The target is a transcription elongation factor, or possibly one domain of it. Its binding site combines a proline-bearing loop with a neighbouring surface of aromatic and aliphatic side chains on helices and strands.

Target sequence: MPLAKVDSYPDASRRSEGSKILSESDRLRLEQYAHRRGTSPIQRSLLEELEATAVFVESADMPPDVITMNTVIECVSVGATDIHQWTLVYPDEADYESGRLSVLSPTGIALLGARCGQTVDCRAPSGALIRYAIKRIVFQPEHARMAD

The starting design is a helical minibinder of 94 residues: MSEKEAEELLEEIEEFLKEMFEPIQTEEILEKMFKKAKELMKALEKLPKLKEEAEKREEKAFLFYSGGKEVDPEEALKKAEKLVDKVIKLVKSQ

The predicted pose of the binder on its target:
């Protein structure tokens, strides 16, 4: 039974311009998480949809403005002034106080593969719409500073 | 209502919001949990300061969810029902 009538998860395919972009290594690891016992039916469905619709590239070909795993970003809630600095991480590394946001959170799933300058929408369980504008990529591992 | 009582209620609200994202939910239970979340926030409309804090807790729970905790979905739903009833009674006594 599809979860289409549950409104709390983002509809990334409708709000994002173009397909999400994922690295092949992140795809493989996310596939493992999609099948773990610790992943909810909603999370599994969203990850499977992301995998089915995303463009996959090698890390060397990753555009520098894409949010990948371990990317540090600055986001702001649309309509607010508070800037959040988040690092997108796998669930075992999540820590709210240090800004390490699980990719399996509703916001994390919406952010992964999106590009700087886009907005992502998350619908809270109460029905409230929460929108985050992606302001800046602070650090992307695929384009981290290297001796080059 | 005392500051201690408000904080305890907000902690219950936060726990409820985190539990609806745990991995062992069925679609049926999840829909009921979301309905309870909507009922909760509607009931809080008559307590605007408490509603504002509950909304902050909802957003925090949304961001912090990492999954993997085993939760009995029927027990979680019963707790949610009791919480909503508790808030409704509180609103009526104010």

Nothing here is measured in the laboratory; both the structures and the binding outcomes are computed.

In the starting model, the binder's helices gather around target P125 and S126. Helix 1 contributes L17, M20 and F21, helix 2 contributes F34, A37, K38 and M41, and helix 3 contributes E58 and F62. Binder E59, K60, L63, F64 and Y65 cover the adjoining surface, which includes target Q43, W86, Y96 and Y132. All changes are to the binder, and each mutant is made from the running best, initially the starting design.

The predicted effect of E31M with E58N on binding is strongly negative. Binder E31 only grazes target V6, whereas E58 lies against target A124 and P125 and hydrogen-bonds to the backbone and side chain of S126. Asparagine is shorter and uncharged, so it may fall short of these partners. The mutant has no reliable bound model in which to check this.

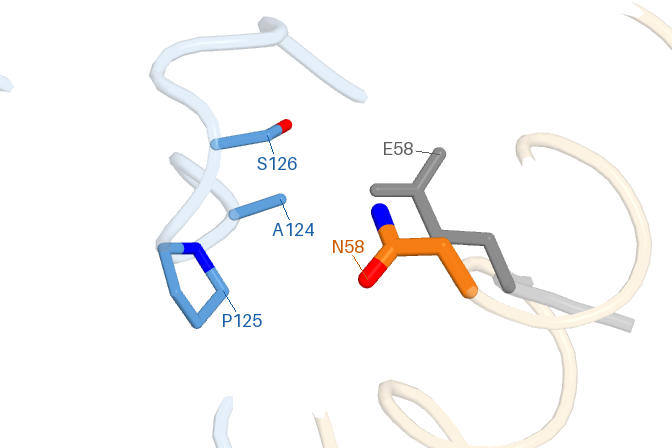
Binder change E58N beside target A124, P125 and S126, with the old side chain in gray, the new one in orange and target residues in blue. These views use one predicted model apiece and draw its polar contacts as dashes; only those that persist from model to model count as bonds in the text.

Here's the takeaway for E58L with F62I: predicted binding deteriorates sharply. Leucine cannot make the glutamate's hydrogen bonds, and isoleucine is shorter than the ring that covers target P106, A124, P125 and I130. Either loss could matter, and the placement of this mutant is too uncertain to separate them.

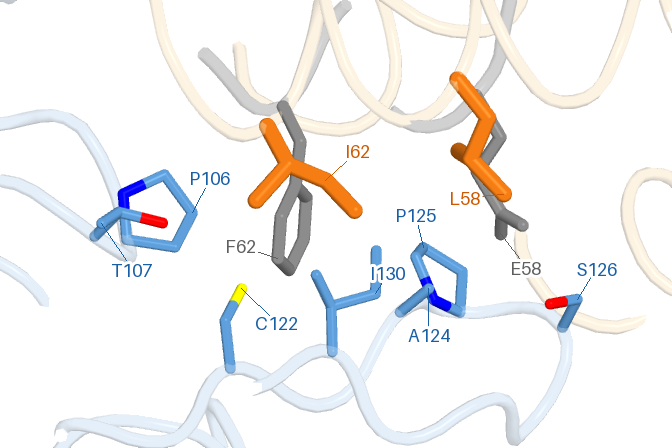
Binder changes F62I and E58L near target P106, A124, P125, S126 and I130.

Consider E31K, E45S and E58Y. Relative to the running best, modelled affinity is greatly lowered. Binder E45 has no lasting contact with the target and E31 very little, so suspicion falls on position 58, where a bulky phenol replaces the carboxylate bonded to target S126. The new contacts cannot be assigned with confidence.

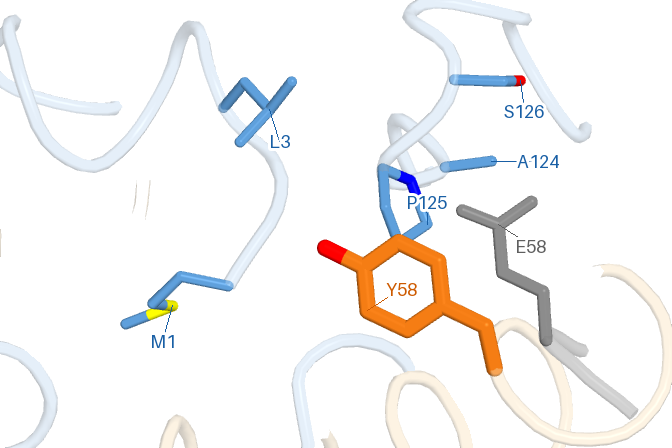
Binder change E58Y with target A124, P125 and S126.

In terms of binding the target, L17Y, M20I and F64Y are expected to leave the binder about on par with the running best. Binder I20 keeps the methionine's contact with target P125, but Y17 gives up that proline and just brushes S126. Binder Y64 only skims target Y96 and S105, where phenylalanine rested on D95 and Y96, while binder Y65 gains target P91 and L104. Gains and losses may cancel, and the changes are not kept.

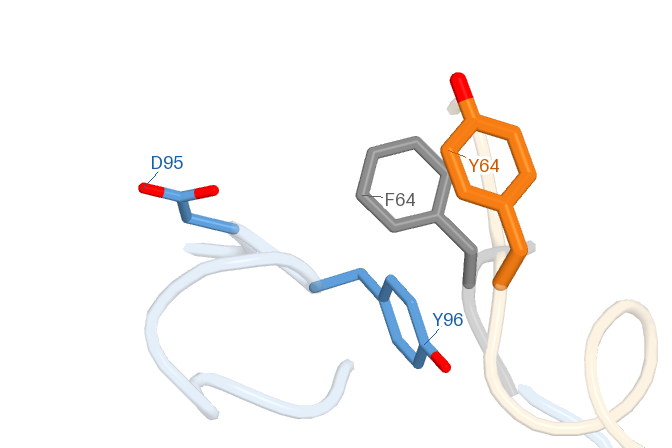
Binder change F64Y next to target D95 and Y96.

The computed effect of E58T with Y65Q is strongly negative. Threonine can hydrogen-bond, but probably lacks the reach to engage target S126 as glutamate does. Glutamine at 65 removes the ring that leans on target Q43. With no dependable model of the complex, both explanations are inferences.

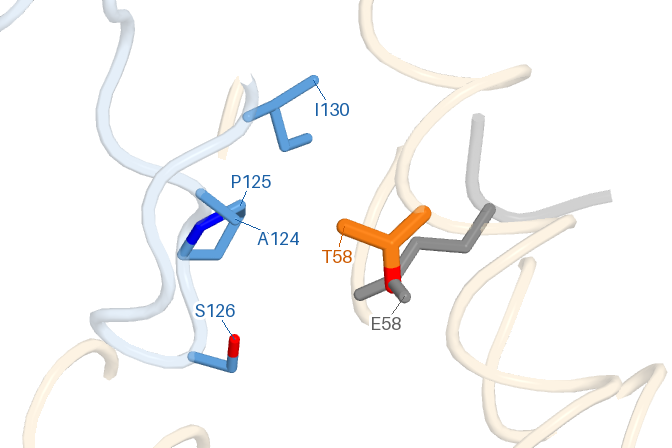
Binder change E58T near target A124, P125, S126 and I130.

The takeaway for K60M with Y65S is that predicted binding deteriorates. Binder K60 lies along target Y96, and methionine keeps a long chain there but drops the charge. Serine retains a hydroxyl at 65 without the ring that meets target Q43. The mutant cannot be placed confidently even with E58 intact, which suggests that this side of the interface also matters.

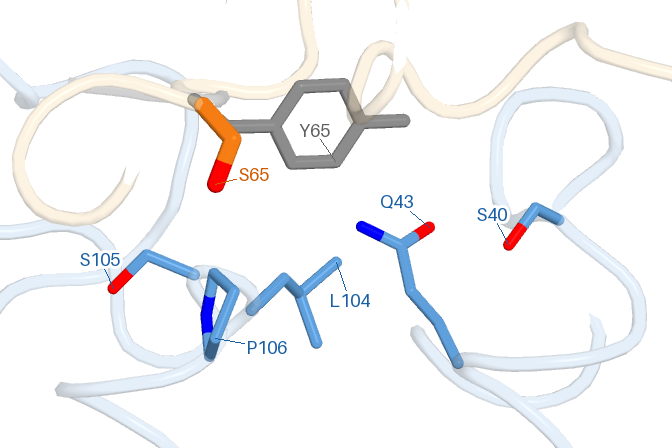
Binder change Y65S among target S40, Q43, L104, S105 and P106.

Consider E31K, K60L and Y65E: the expected affinity is much lower than that of the running best, still the starting design. The side chains facing target Y96 and Q43 are again replaced, now by a branched hydrocarbon and an acid. A charge in place of the tyrosine ring may be costly, but no trustworthy complex emerges to assign the blame.

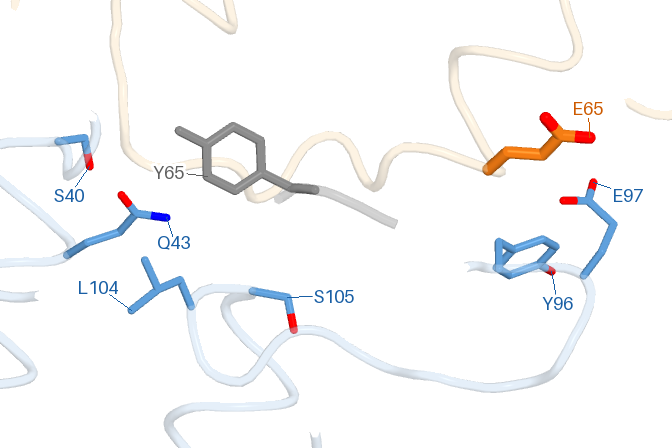
Binder change Y65E, laid onto the earlier design's pose, with target Q43, Y96, L104 and S105.

For binding the target, L17Y, F62M and F64Y are predicted to make the binder far superior to the running best. Binder M62 keeps target P106 and A124, trades P125 and I130 for C122, and hydrogen-bonds through its own backbone to the backbone and side chain of target T107. A flexible methionine may let the main chain approach more closely than a rigid ring allows. Binder Y17 rests on target P125 and Y64 on target Y96. Elsewhere, binder E59 gains a hydrogen bond to target S77, and binder Y65 bonds to target Q43 and meets P91.

L17Y and F64Y also appear in the earlier neutral mutant, which points toward F62M, although no variant tests it alone. All three changes are carried forward.

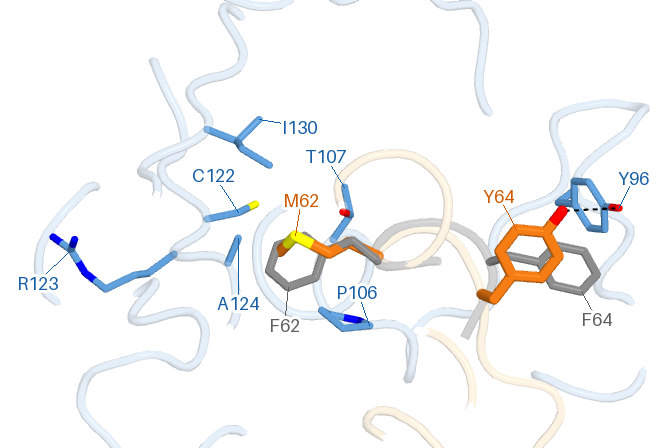
Binder changes F62M and F64Y with target Y96, P106, T107, C122 and A124.

The effect of M20W, E27F and K38L on modelled binding is negative. Binder W20 still touches target P125, but F27 finds no steady partner and L38 loses the lysine's contact with target S126. Although binder E58 now lies against that serine, F34 comes away from target Y9, I42 and P125. The large indole may crowd its neighbours, though the other changes could also shift helix 2.

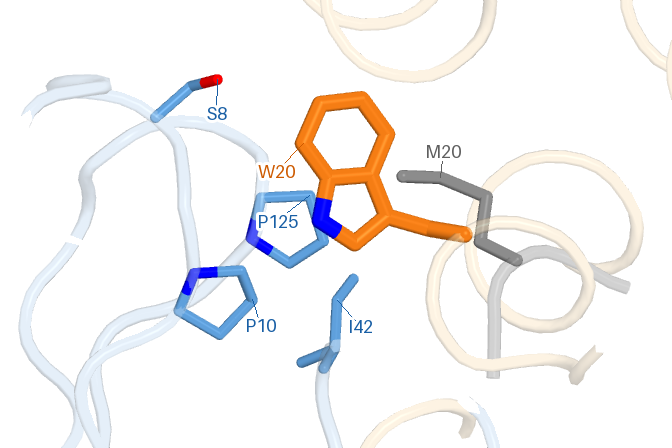
Binder change M20W near target S8, P10, I42 and P125.

Here's the takeaway for M20I with E52K: predicted binding improves. Binder I20 sits on target P125 as methionine does, and its neighbour F21 gains target I42. Position 52 has no stable contact before or after. The compact isoleucine may help F21 settle, or the charge reversal may act indirectly. M20I is also part of the earlier neutral mutant, so the credit is uncertain. Both changes join the running best.

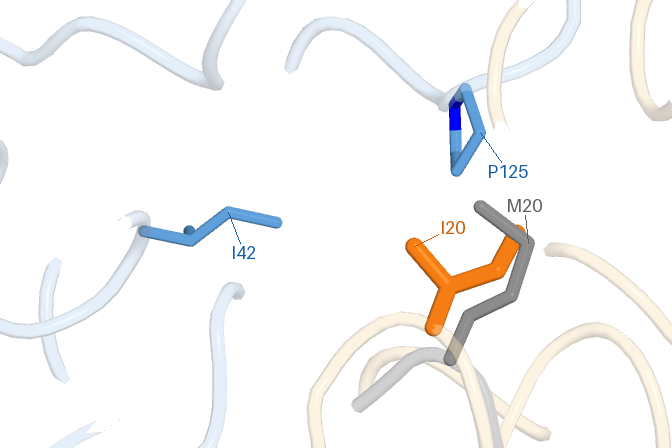
Binder change M20I beside target I42 and P125.

Consider F34L, E58R and L63R. Against the running best, computed affinity falls steeply. Binder L34 holds target P125 but loses S8 and Y9. Binder R58 still bonds to the side chain of target S126, yet loses its backbone and the contact with P125, and binder K38 and M41 also leave S126. Binder R63 keeps the leucine's partners and adds a hydrogen bond to target Y96, so the looser grip on the proline loop is the likelier cause.

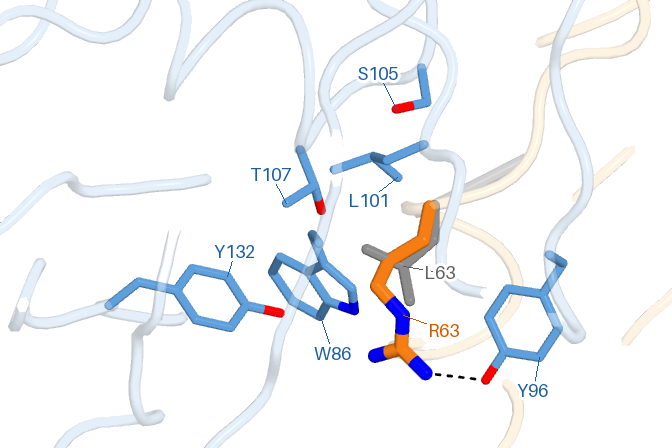
Binder change L63R among target W86, Y96, L101 and T107.

In terms of predicted binding, Q25L, E58V and M62Y make the binder far inferior to the running best. Binder Q25 has only a glancing contact with target P41. Valine at 58 offers no polar group to target S126, and a ring at 62 may obstruct the backbone bonds to target T107. How this mutant would sit on the target is unresolved.

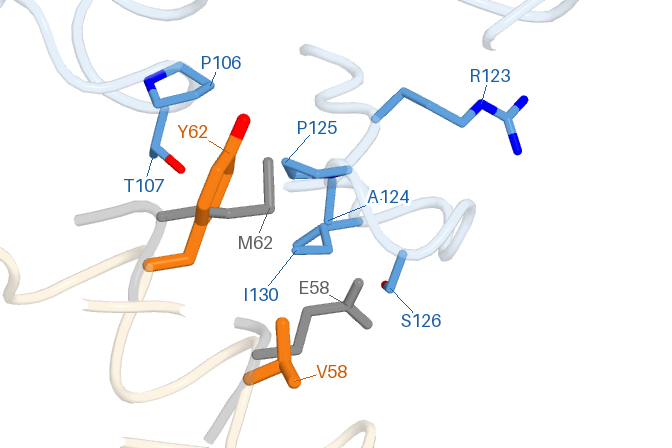
Binder changes M62Y and E58V near target P106, T107, A124, P125 and S126.

The expected effect of E12K, P23G and F34I on binding is roughly neutral. Position 12 stays out of contact, and position 23 remains at the fringe near target S40. Binder I34 merely brushes target I42 and P125, where phenylalanine covers S8, Y9 and P125. A new hydrogen bond from binder Q25 to the backbone of target T39 may compensate, perhaps allowed by the more flexible glycine. The running best is unchanged.

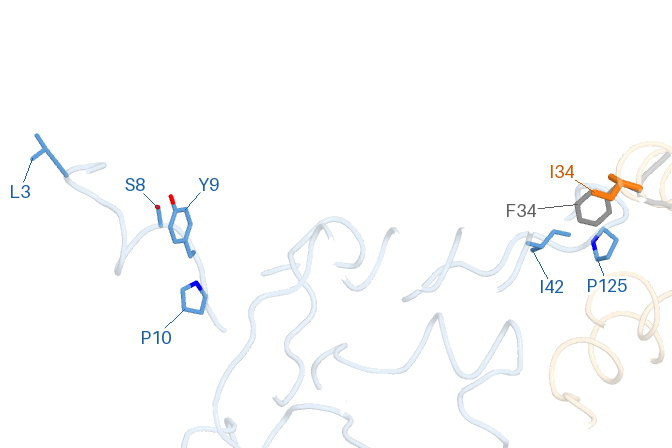
Binder change F34I with target S8, Y9, I42 and P125.

For E59I, K60A and M62F, the takeaway is a large deterioration in predicted binding. Binder I59 loses the hydrogen bonds to target S77 and Y132, and A60 no longer reaches target Y96. Binder F62 spreads over target P106, I130 and C122 through P125, but the backbone bonds to T107 are gone. Binder Y17, F21 and L63 also shed contacts. Broader packing at 62 and a new bond from binder Y64 to target W86 apparently cannot make up for these losses.

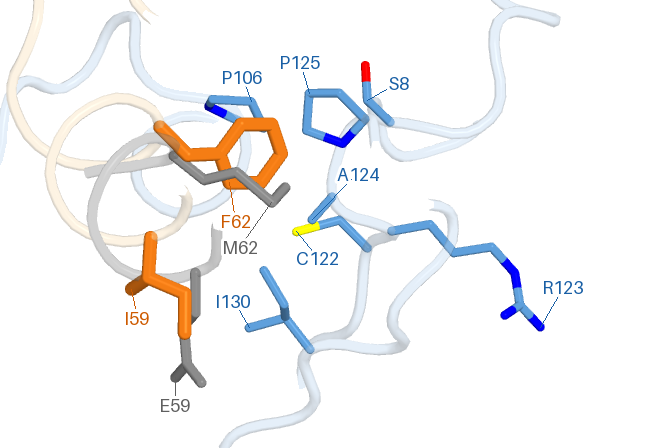
Binder changes M62F and E59I near target P106, C122, A124, P125 and I130.

Consider M41H with E59M. Relative to the running best, predicted affinity is greatly lowered. Binder H41 still meets target S126, though K38 slips off it, and binder P23 gains target G38. Binder M59 preserves the contact with target I130 but loses the bonds to S77 and Y132. Together with the E59I mutant, this suggests that hydrophobic contact alone is insufficient at 59, although neither change is tested in isolation.

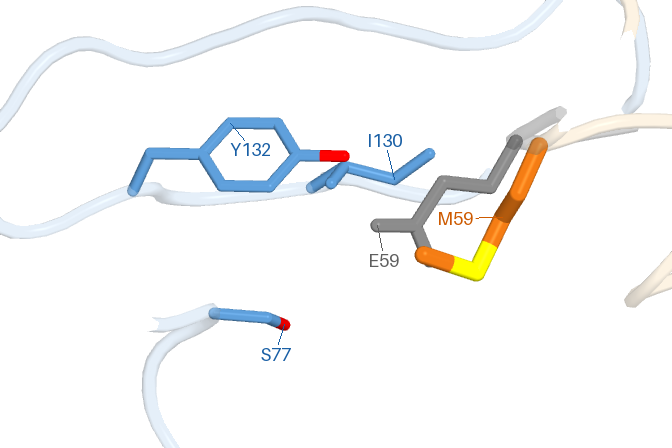
Binder change E59M beside target S77, I130 and Y132.

The best design overall carries L17Y, M20I, E52K, F62M and F64Y, and is predicted to bind far better than the start: MSEKEAEELLEEIEEFYKEIFEPIQTEEILEKMFKKAKELMKALEKLPKLKKEAEKREEKAMLYYSGGKEVDPEEALKKAEKLVDKVIKLVKSQ

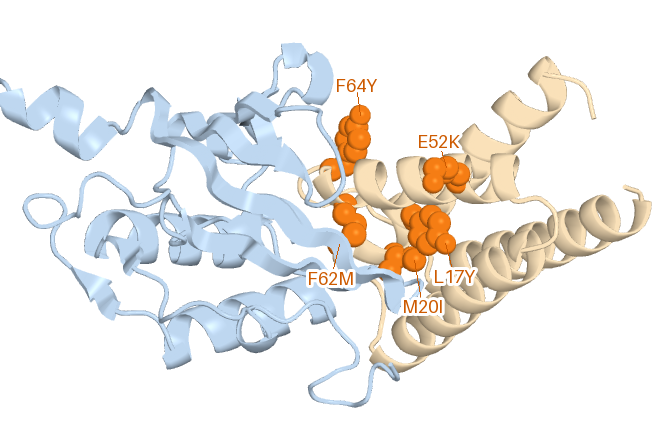
The whole final complex, with the target in pale blue, the binder in pale orange and side chains that differ from the start as orange spheres.

The predictions favor a binder that surrounds target P125 with nonpolar surface and anchors it with nearby hydrogen bonds. Binder Y17, I20, F21, F34 and A37 enclose the proline, while K38 and M41 flank target S126. Glutamate is favored at 58, for target S126, and at 59, for target S77 and Y132. Every mutant replacing either fares far worse, though always alongside other changes. At 62, the preference appears to be a flexible methionine, with the backbone bonded to target T107. Binder K60, L63 and Y64 supply long, aliphatic and aromatic side chains around target Y96, and Y65 supplies a ring for target Q43 and P91.

Positions 12, 23 and 34 tolerate at least one combined change. On the same predictions, the things to avoid are loss of either glutamate, a ring or branched side chain at 62, joint replacement of K60 and Y65, and possibly a side chain as bulky as tryptophan at 20.